The target is the addiction module antidote protein of the bacterial HigA family.

Target sequence: MRMHNPPHPGEIIREFCIAPLNLSVTEAADALGVTRKTLSTLLNGRSGISPEMALRLSKVFGRTPEGWLRLQLQFDLWKTQQSVDIRKLKRVEANV

Starting antibody Fv, numbered sequentially along each chain: VH: QITLKESGPTLVKPTQTLTLTCTVSGFSVSSAVLHWIRQPPGKALEWLGVILRSGRPTYNAAFMSRLTITKDNSKNQVVLTMNNMDPVDTATYYCARALGIRVLHGYWGQGTLVTVSS VL: DIQMTQSPSSLSASVGDRVTITCKASQDIYEDLAWYQQKPGKAPKLLIYDNSKRLTGVPDRFSGSGYGTDFTFTISSLQPEDIATYFCQQNDFLSYTFGQGTKLEIK

Nothing here rests on measured binding; every structure and outcome is a prediction.

## Mutant 1

Problem: The starting design is our template. VH Leu52 touches target Pro7, Glu11 and Glu15, and VH Thr58 touches Pro7. VL Asn91 hydrogen-bonds to target Arg63, and VL Leu94 meets Met3. What happens with VH L52Y and T58M plus VL N91W and L94F?

Solution: The score is about level, so the template stays. VH Tyr52 and VL Trp91 reach target Phe16, VH Met58 spreads over Met3, Pro6 and Pro7, and VL Phe94 extends to Leu71. One hydrogen bond to Arg63 disappears, as does the VH Val33 contact with Phe16, so gains and losses may cancel.

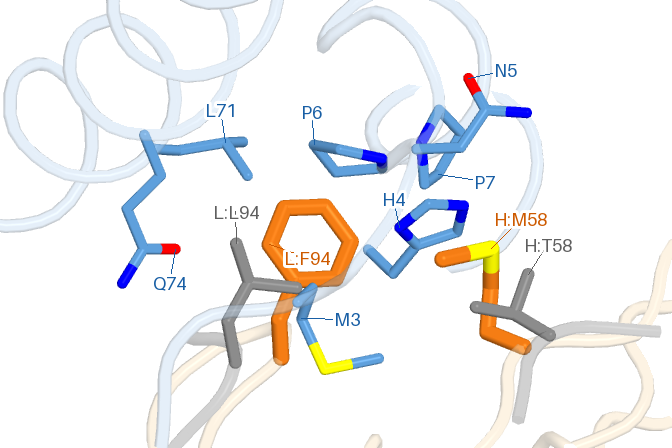
VL L94F and VH T58M near target Met3, Pro7 and Leu71, with the old binder laid onto the new pose (old side chains gray, new orange, target blue). In every panel, a dashed line is a polar contact in that particular model; the text counts only contacts that most of the models share.

## Mutant 2

Problem: VH Arg53 forms a salt bridge with target Glu15, and VH Arg56 hydrogen-bonds to the target backbone at Asn5 and Pro6. How do VH R53W and R56Y fare?

Solution: This mutant is inferior by the score. VH Trp53 still lies against Glu15 and VH Tyr56 bonds to Asn5, but the salt bridge and the Pro6 bond are gone. Neutral rings probably suit this acidic patch less well than arginines.

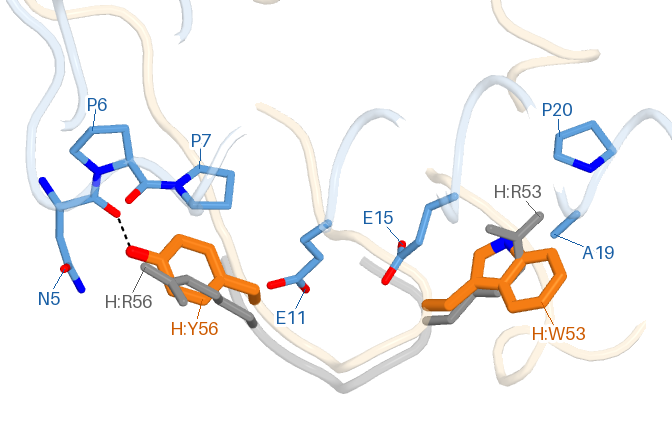
VH R56Y and R53W beside target Asn5, Pro7 and Glu15.

## Mutant 3

Problem: VL Tyr30 rests on target Thr64 and Glu66, and VL Leu94 on Met3. What do VL Y30F and L94F do?

Solution: The pair is superior by the score and enters the template. VL Phe30 keeps the same partners, while VL Phe94 adds target Pro7, Ile12 and Leu71. Fuller coverage of this hydrophobic patch is the likely reason, though neither swap is tested alone.

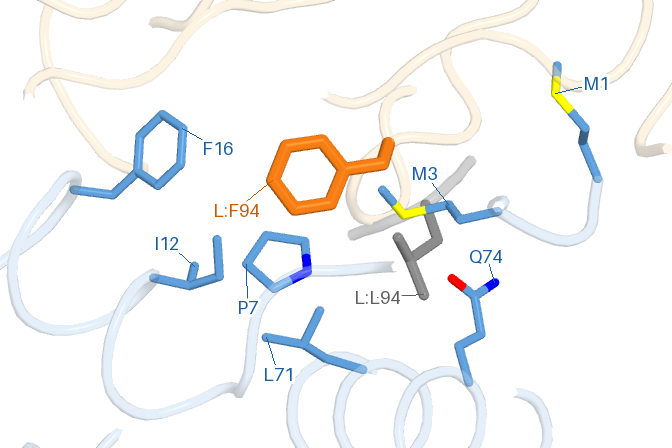
VL L94F among target Met3, Pro7, Ile12 and Leu71.

## Mutant 4

Problem: VL Phe93 contacts target Ile12, Arg63, Gly67, Trp68 and Leu71, next to the patch under VL Phe94. What follows from VL F93N and F94L?

Solution: By the score it is far inferior, and no reliable complex emerges. Leucine at VL 94 serves in the starting design, so suspicion falls on Asn93, or on removing both rings together.

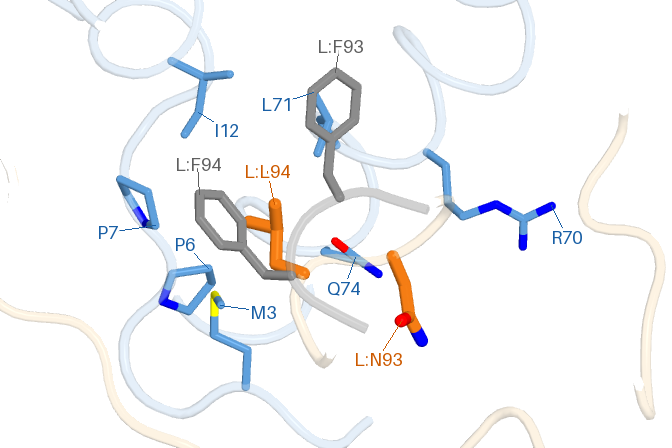
VL F94L and F93N near target Pro7, Ile12 and Leu71.

## Mutant 5

Problem: VH Leu104 touches target Phe16, and VL Phe93 lies against target Trp68 and its neighbors. Where do VH L104G and VL F93Q lead?

Solution: The result is far inferior by the score, with the binder's placement uncertain. Shedding two hydrophobic side chains plausibly undermines the interface, but we cannot divide the blame.

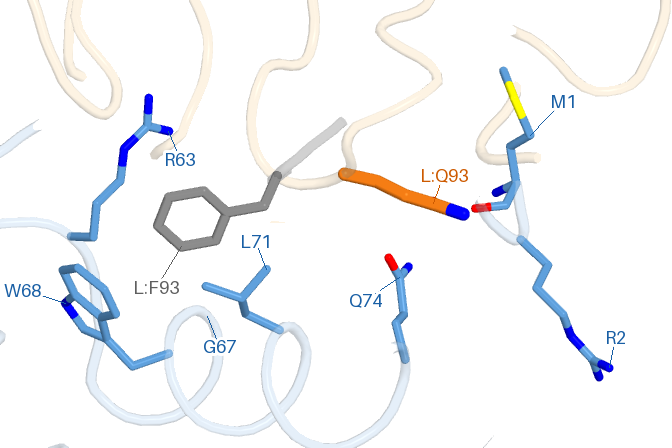
VL F93Q near target Arg63, Trp68 and Leu71, with the mutant laid onto the earlier pose.

## Mutant 6

Problem: VH Leu99 grazes target Pro20, VL Asp32 forms a salt bridge with Arg63, and VL Phe94 covers the Met3 patch. What about VH L99V with VL D32L and F94M?

Solution: It is far inferior by the score and yields no trustworthy pose. Depriving target Arg63 of its charged partner may be costly, as may exchanging a ring for flexible methionine.

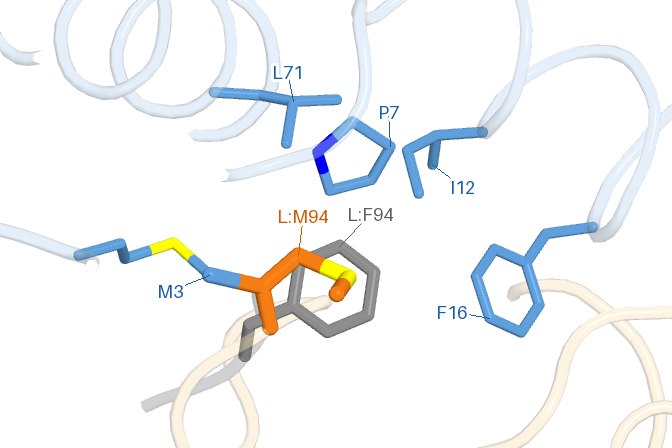
VL F94M among target Met3, Pro7, Ile12 and Leu71.

## Mutant 7

Problem: VH Leu52 contacts target Pro7, Glu11 and Glu15, VH Thr58 only skims the target's N-terminal loop, and the VL Asn91 backbone bonds to Arg63. How do VH L52F and T58I with VL N91K compare?

Solution: Superior by the score, this becomes the template. VH Phe52 reaches target Ile12 and Phe16, and VH Ile58 settles on Pro7. VL Lys91 keeps the backbone bond but brings a like charge near Arg63. The added nonpolar packing may outweigh that repulsion.

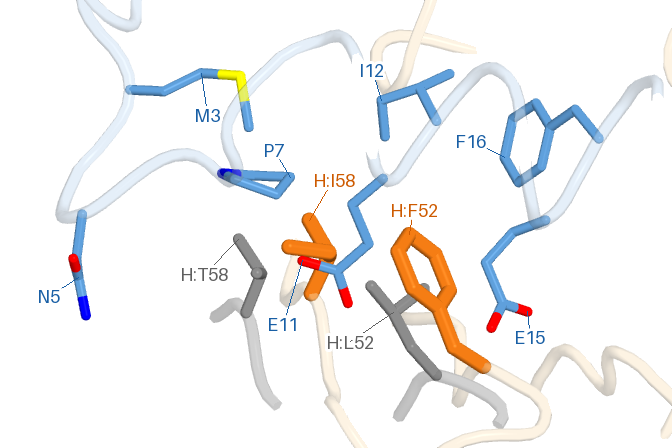
VH L52F and T58I beside target Pro7, Ile12 and Phe16.

## Mutant 8

Problem: VH Ala98 has no stable target contact, while VL Asp92 forms a salt bridge with target Arg70. What do you expect from VH A98L and VL D92L?

Solution: The mutant is superior by the score, and both swaps carry forward. VH Leu98 meets target Phe16 and Pro20, and VH Leu104 regains Phe16, a contact lost in the previous step. VL Leu92 merely brushes Arg70. Burying Phe16 seems to matter more than this salt bridge.

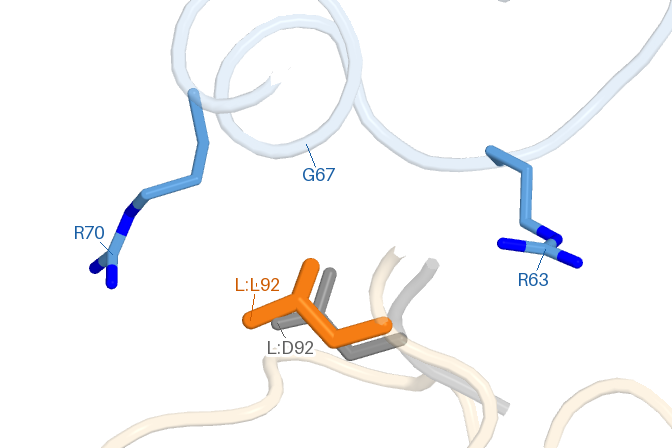
VL D92L near target Arg63, Gly67 and Arg70.

## Mutant 9

Problem: VH His105 makes no lasting contact, and VL Phe93 now rests only on target Leu71. What comes of VH H105I and VL F93Q?

Solution: It proves inferior by the score. VL Gln93 shifts to target Gln74, VH Ile105 finds no partner, and VH Ile101 loses its backbone bond to Arg63. An indirect effect on the CDR-H3 loop is possible, but the contacts leave the cause open.

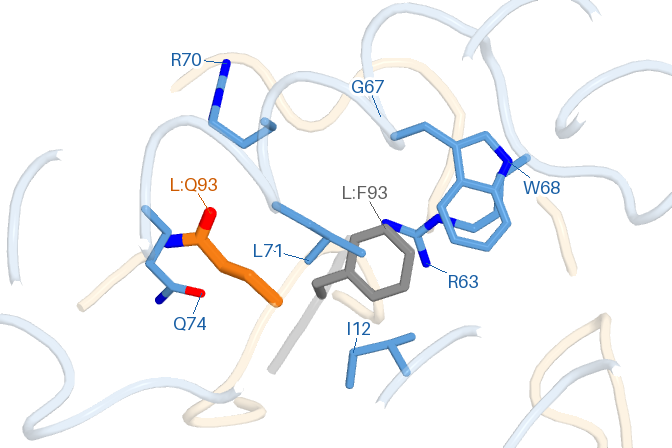
VL F93Q beside target Leu71 and Gln74.

## Mutant 10

Problem: VH Leu99 skims target Pro20, and VL Phe93 touches Leu71. What if VL F93Q comes with VH L99V?

Solution: The score is essentially unchanged, and the template stands. VL Gln93 again meets target Gln74, while VH Val99 has no steady partner. The ring at VL 93 appears dispensable in this template, perhaps because it now covers so little.

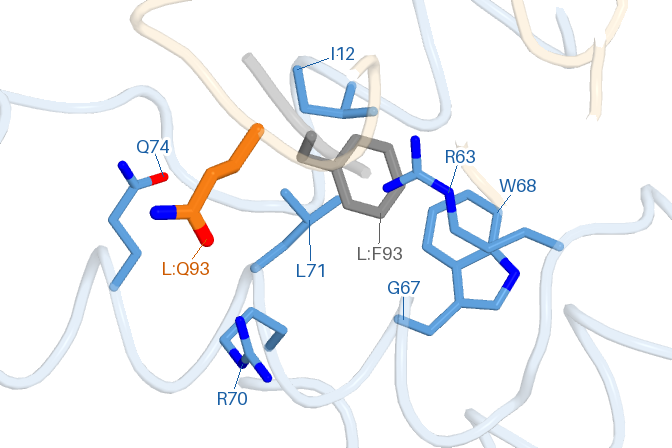
VL F93Q with target Arg70, Leu71 and Gln74.

## Mutant 11

Problem: VH Arg53 and VL Asp32 form salt bridges with target Glu15 and Arg63, respectively. VH Leu98 covers target Phe16 and Pro20, and VH Tyr59 has no steady partner. How do VH R53N, Y59F and L98D with VL D32N fare?

Solution: The combination is inferior by the score. VH Asn53 hydrogen-bonds to Glu15 and VL Asn32 still touches Arg63, but both salt bridges vanish. VH Asp98 also sets a charge against nonpolar Phe16. Any of these could contribute.

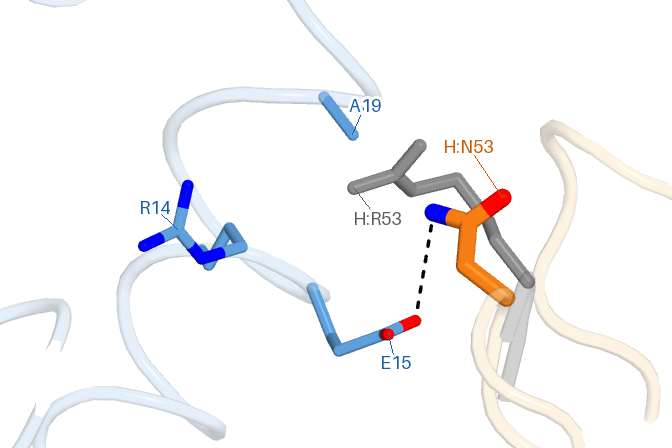
VH R53N beside target Arg14, Glu15 and Ala19.

## Mutant 12

Problem: VH Leu104 contacts target Phe16, and VL Phe93 contacts Leu71. What do VH L104G and VL F93Q do on the present template?

Solution: Again the pair is far inferior by the score. VL Gln93 bonds to target Arg70 and touches Gln74, but VH Gly104 leaves Phe16. Since mutant 10 tolerates Gln93, glycine is the likelier cause, through lost packing or a looser loop.

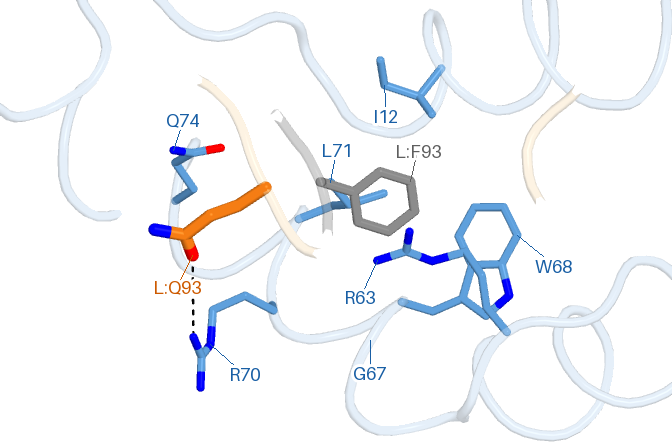
VL F93Q near target Arg70 and Gln74.

## Mutant 13

Problem: VH Leu99 grazes target Pro20, VH Leu104 meets Phe16, and VL Asn51 and Leu55 lack stable contacts. What results from VH L99V and L104G with VL N51A and L55Y?

Solution: By the score this is far inferior. VH Val99 still grazes Pro20, neither VL swap gains a partner, and VH Gly104 loses Phe16. Every mutant carrying this glycine falls sharply, which suggests the leucine is important.

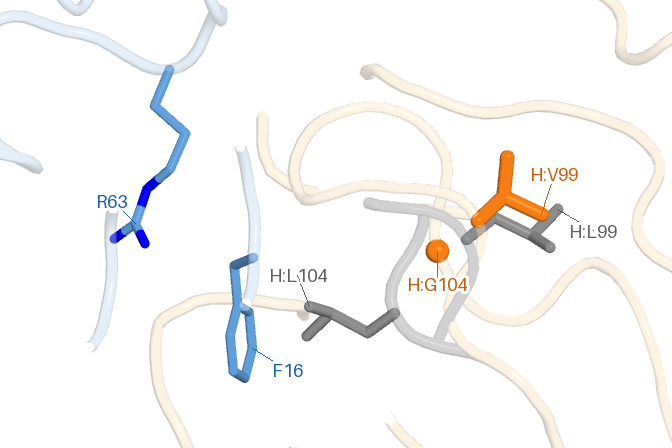
VH L104G and L99V with target Phe16 and Arg63.

## Mutant 14

Problem: VH Ser31 and VL Leu55 have no steady partners, VH Leu99 brushes target Pro20, and VL Phe93 touches Leu71. What about VH S31E and L99V with VL L55Y and F93Q?

Solution: It is superior by the score and becomes the template. VL Gln93 bonds to target Arg70 and lies against Gln74, while VH Val99 stays near Pro20. Only VH Glu31 and VL Tyr55 distinguish this from mutant 10, and neither steadily touches the target, so their contacts do not explain the gain.

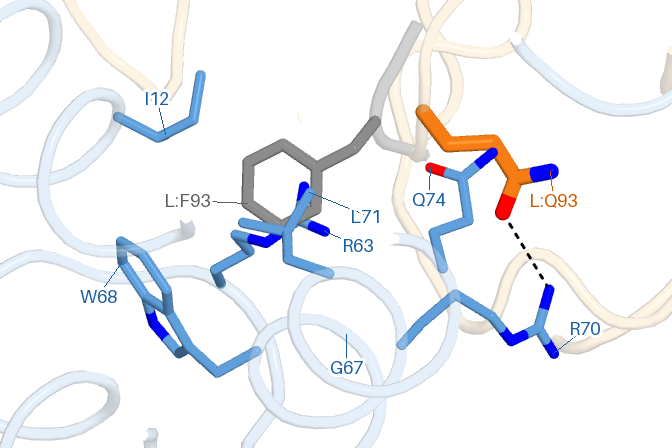
VL F93Q among target Trp68, Arg70, Leu71 and Gln74.

## Mutant 15

Problem: VH Val33 rests on target Glu15 and Phe16, while VH Arg56 touches Pro7 and forms a salt bridge with Glu11. How do VH V33N and R56K compare?

Solution: The score is about even, so the template is kept. VH Asn33 trades Phe16 packing for a bond to the Glu15 backbone, and VH Lys56 leaves Pro7 but keeps the salt bridge. These exchanges probably balance.

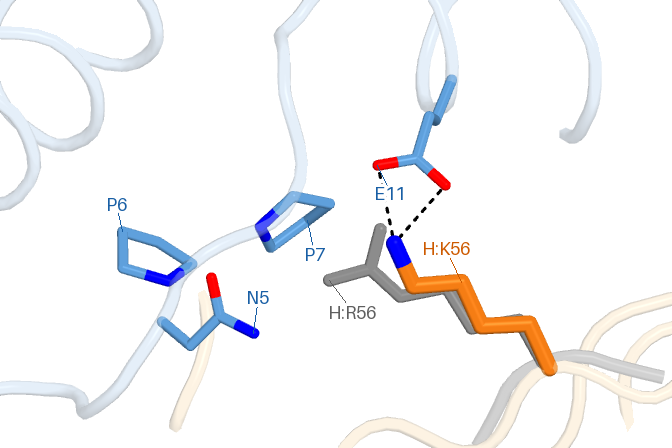
VH R56K beside target Pro7 and Glu11.

## What the target wants

Mutant 14 is the best overall, far superior to the start by the score and with a confidently predicted interface. It carries VH S31E, L52F, T58I, A98L and L99V, and VL Y30F, L55Y, N91K, D92L, F93Q and L94F.

Final sequence: VH: QITLKESGPTLVKPTQTLTLTCTVSGFSVSEAVLHWIRQPPGKALEWLGVIFRSGRPIYNAAFMSRLTITKDNSKNQVVLTMNNMDPVDTATYYCARLVGIRVLHGYWGQGTLVTVSS VL: DIQMTQSPSSLSASVGDRVTITCKASQDIFEDLAWYQQKPGKAPKLLIYDNSKRYTGVPDRFSGSGYGTDFTFTISSLQPEDIATYFCQQKLQFSYTFGQGTKLEIK

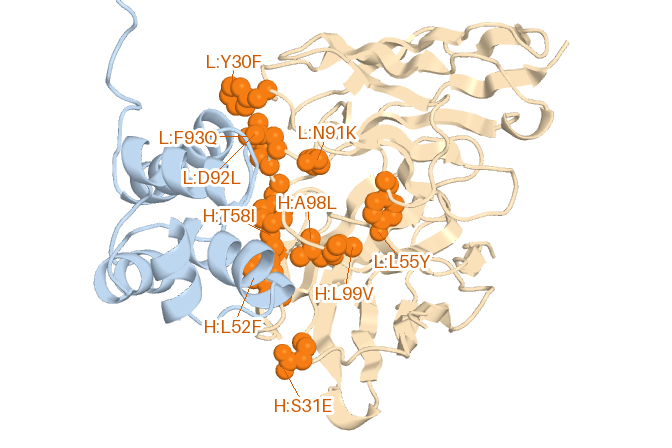
The final complex, with the target pale blue, the binder pale orange and side chains that differ from the start as orange spheres.

The predictions favor hydrophobic side chains around target Phe16, supplied by VH Phe52, Leu98, Ile101 and Leu104. They also favor nonpolar bulk over target Met3 and Pro7, from VL Phe94 and VH Ile58. Around this packing, they favor positive residues at VH 53 and 56 near target Glu15 and Glu11, and an acidic VL 32 facing Arg63.

The choices to avoid are glycine at VH 104 and, less certainly, aspartate at VH 98 or neutral replacements for those charged partners. A polar residue at VL 93 is accepted only in templates with fuller packing elsewhere. Because the swaps always come in groups, each preference remains an inference.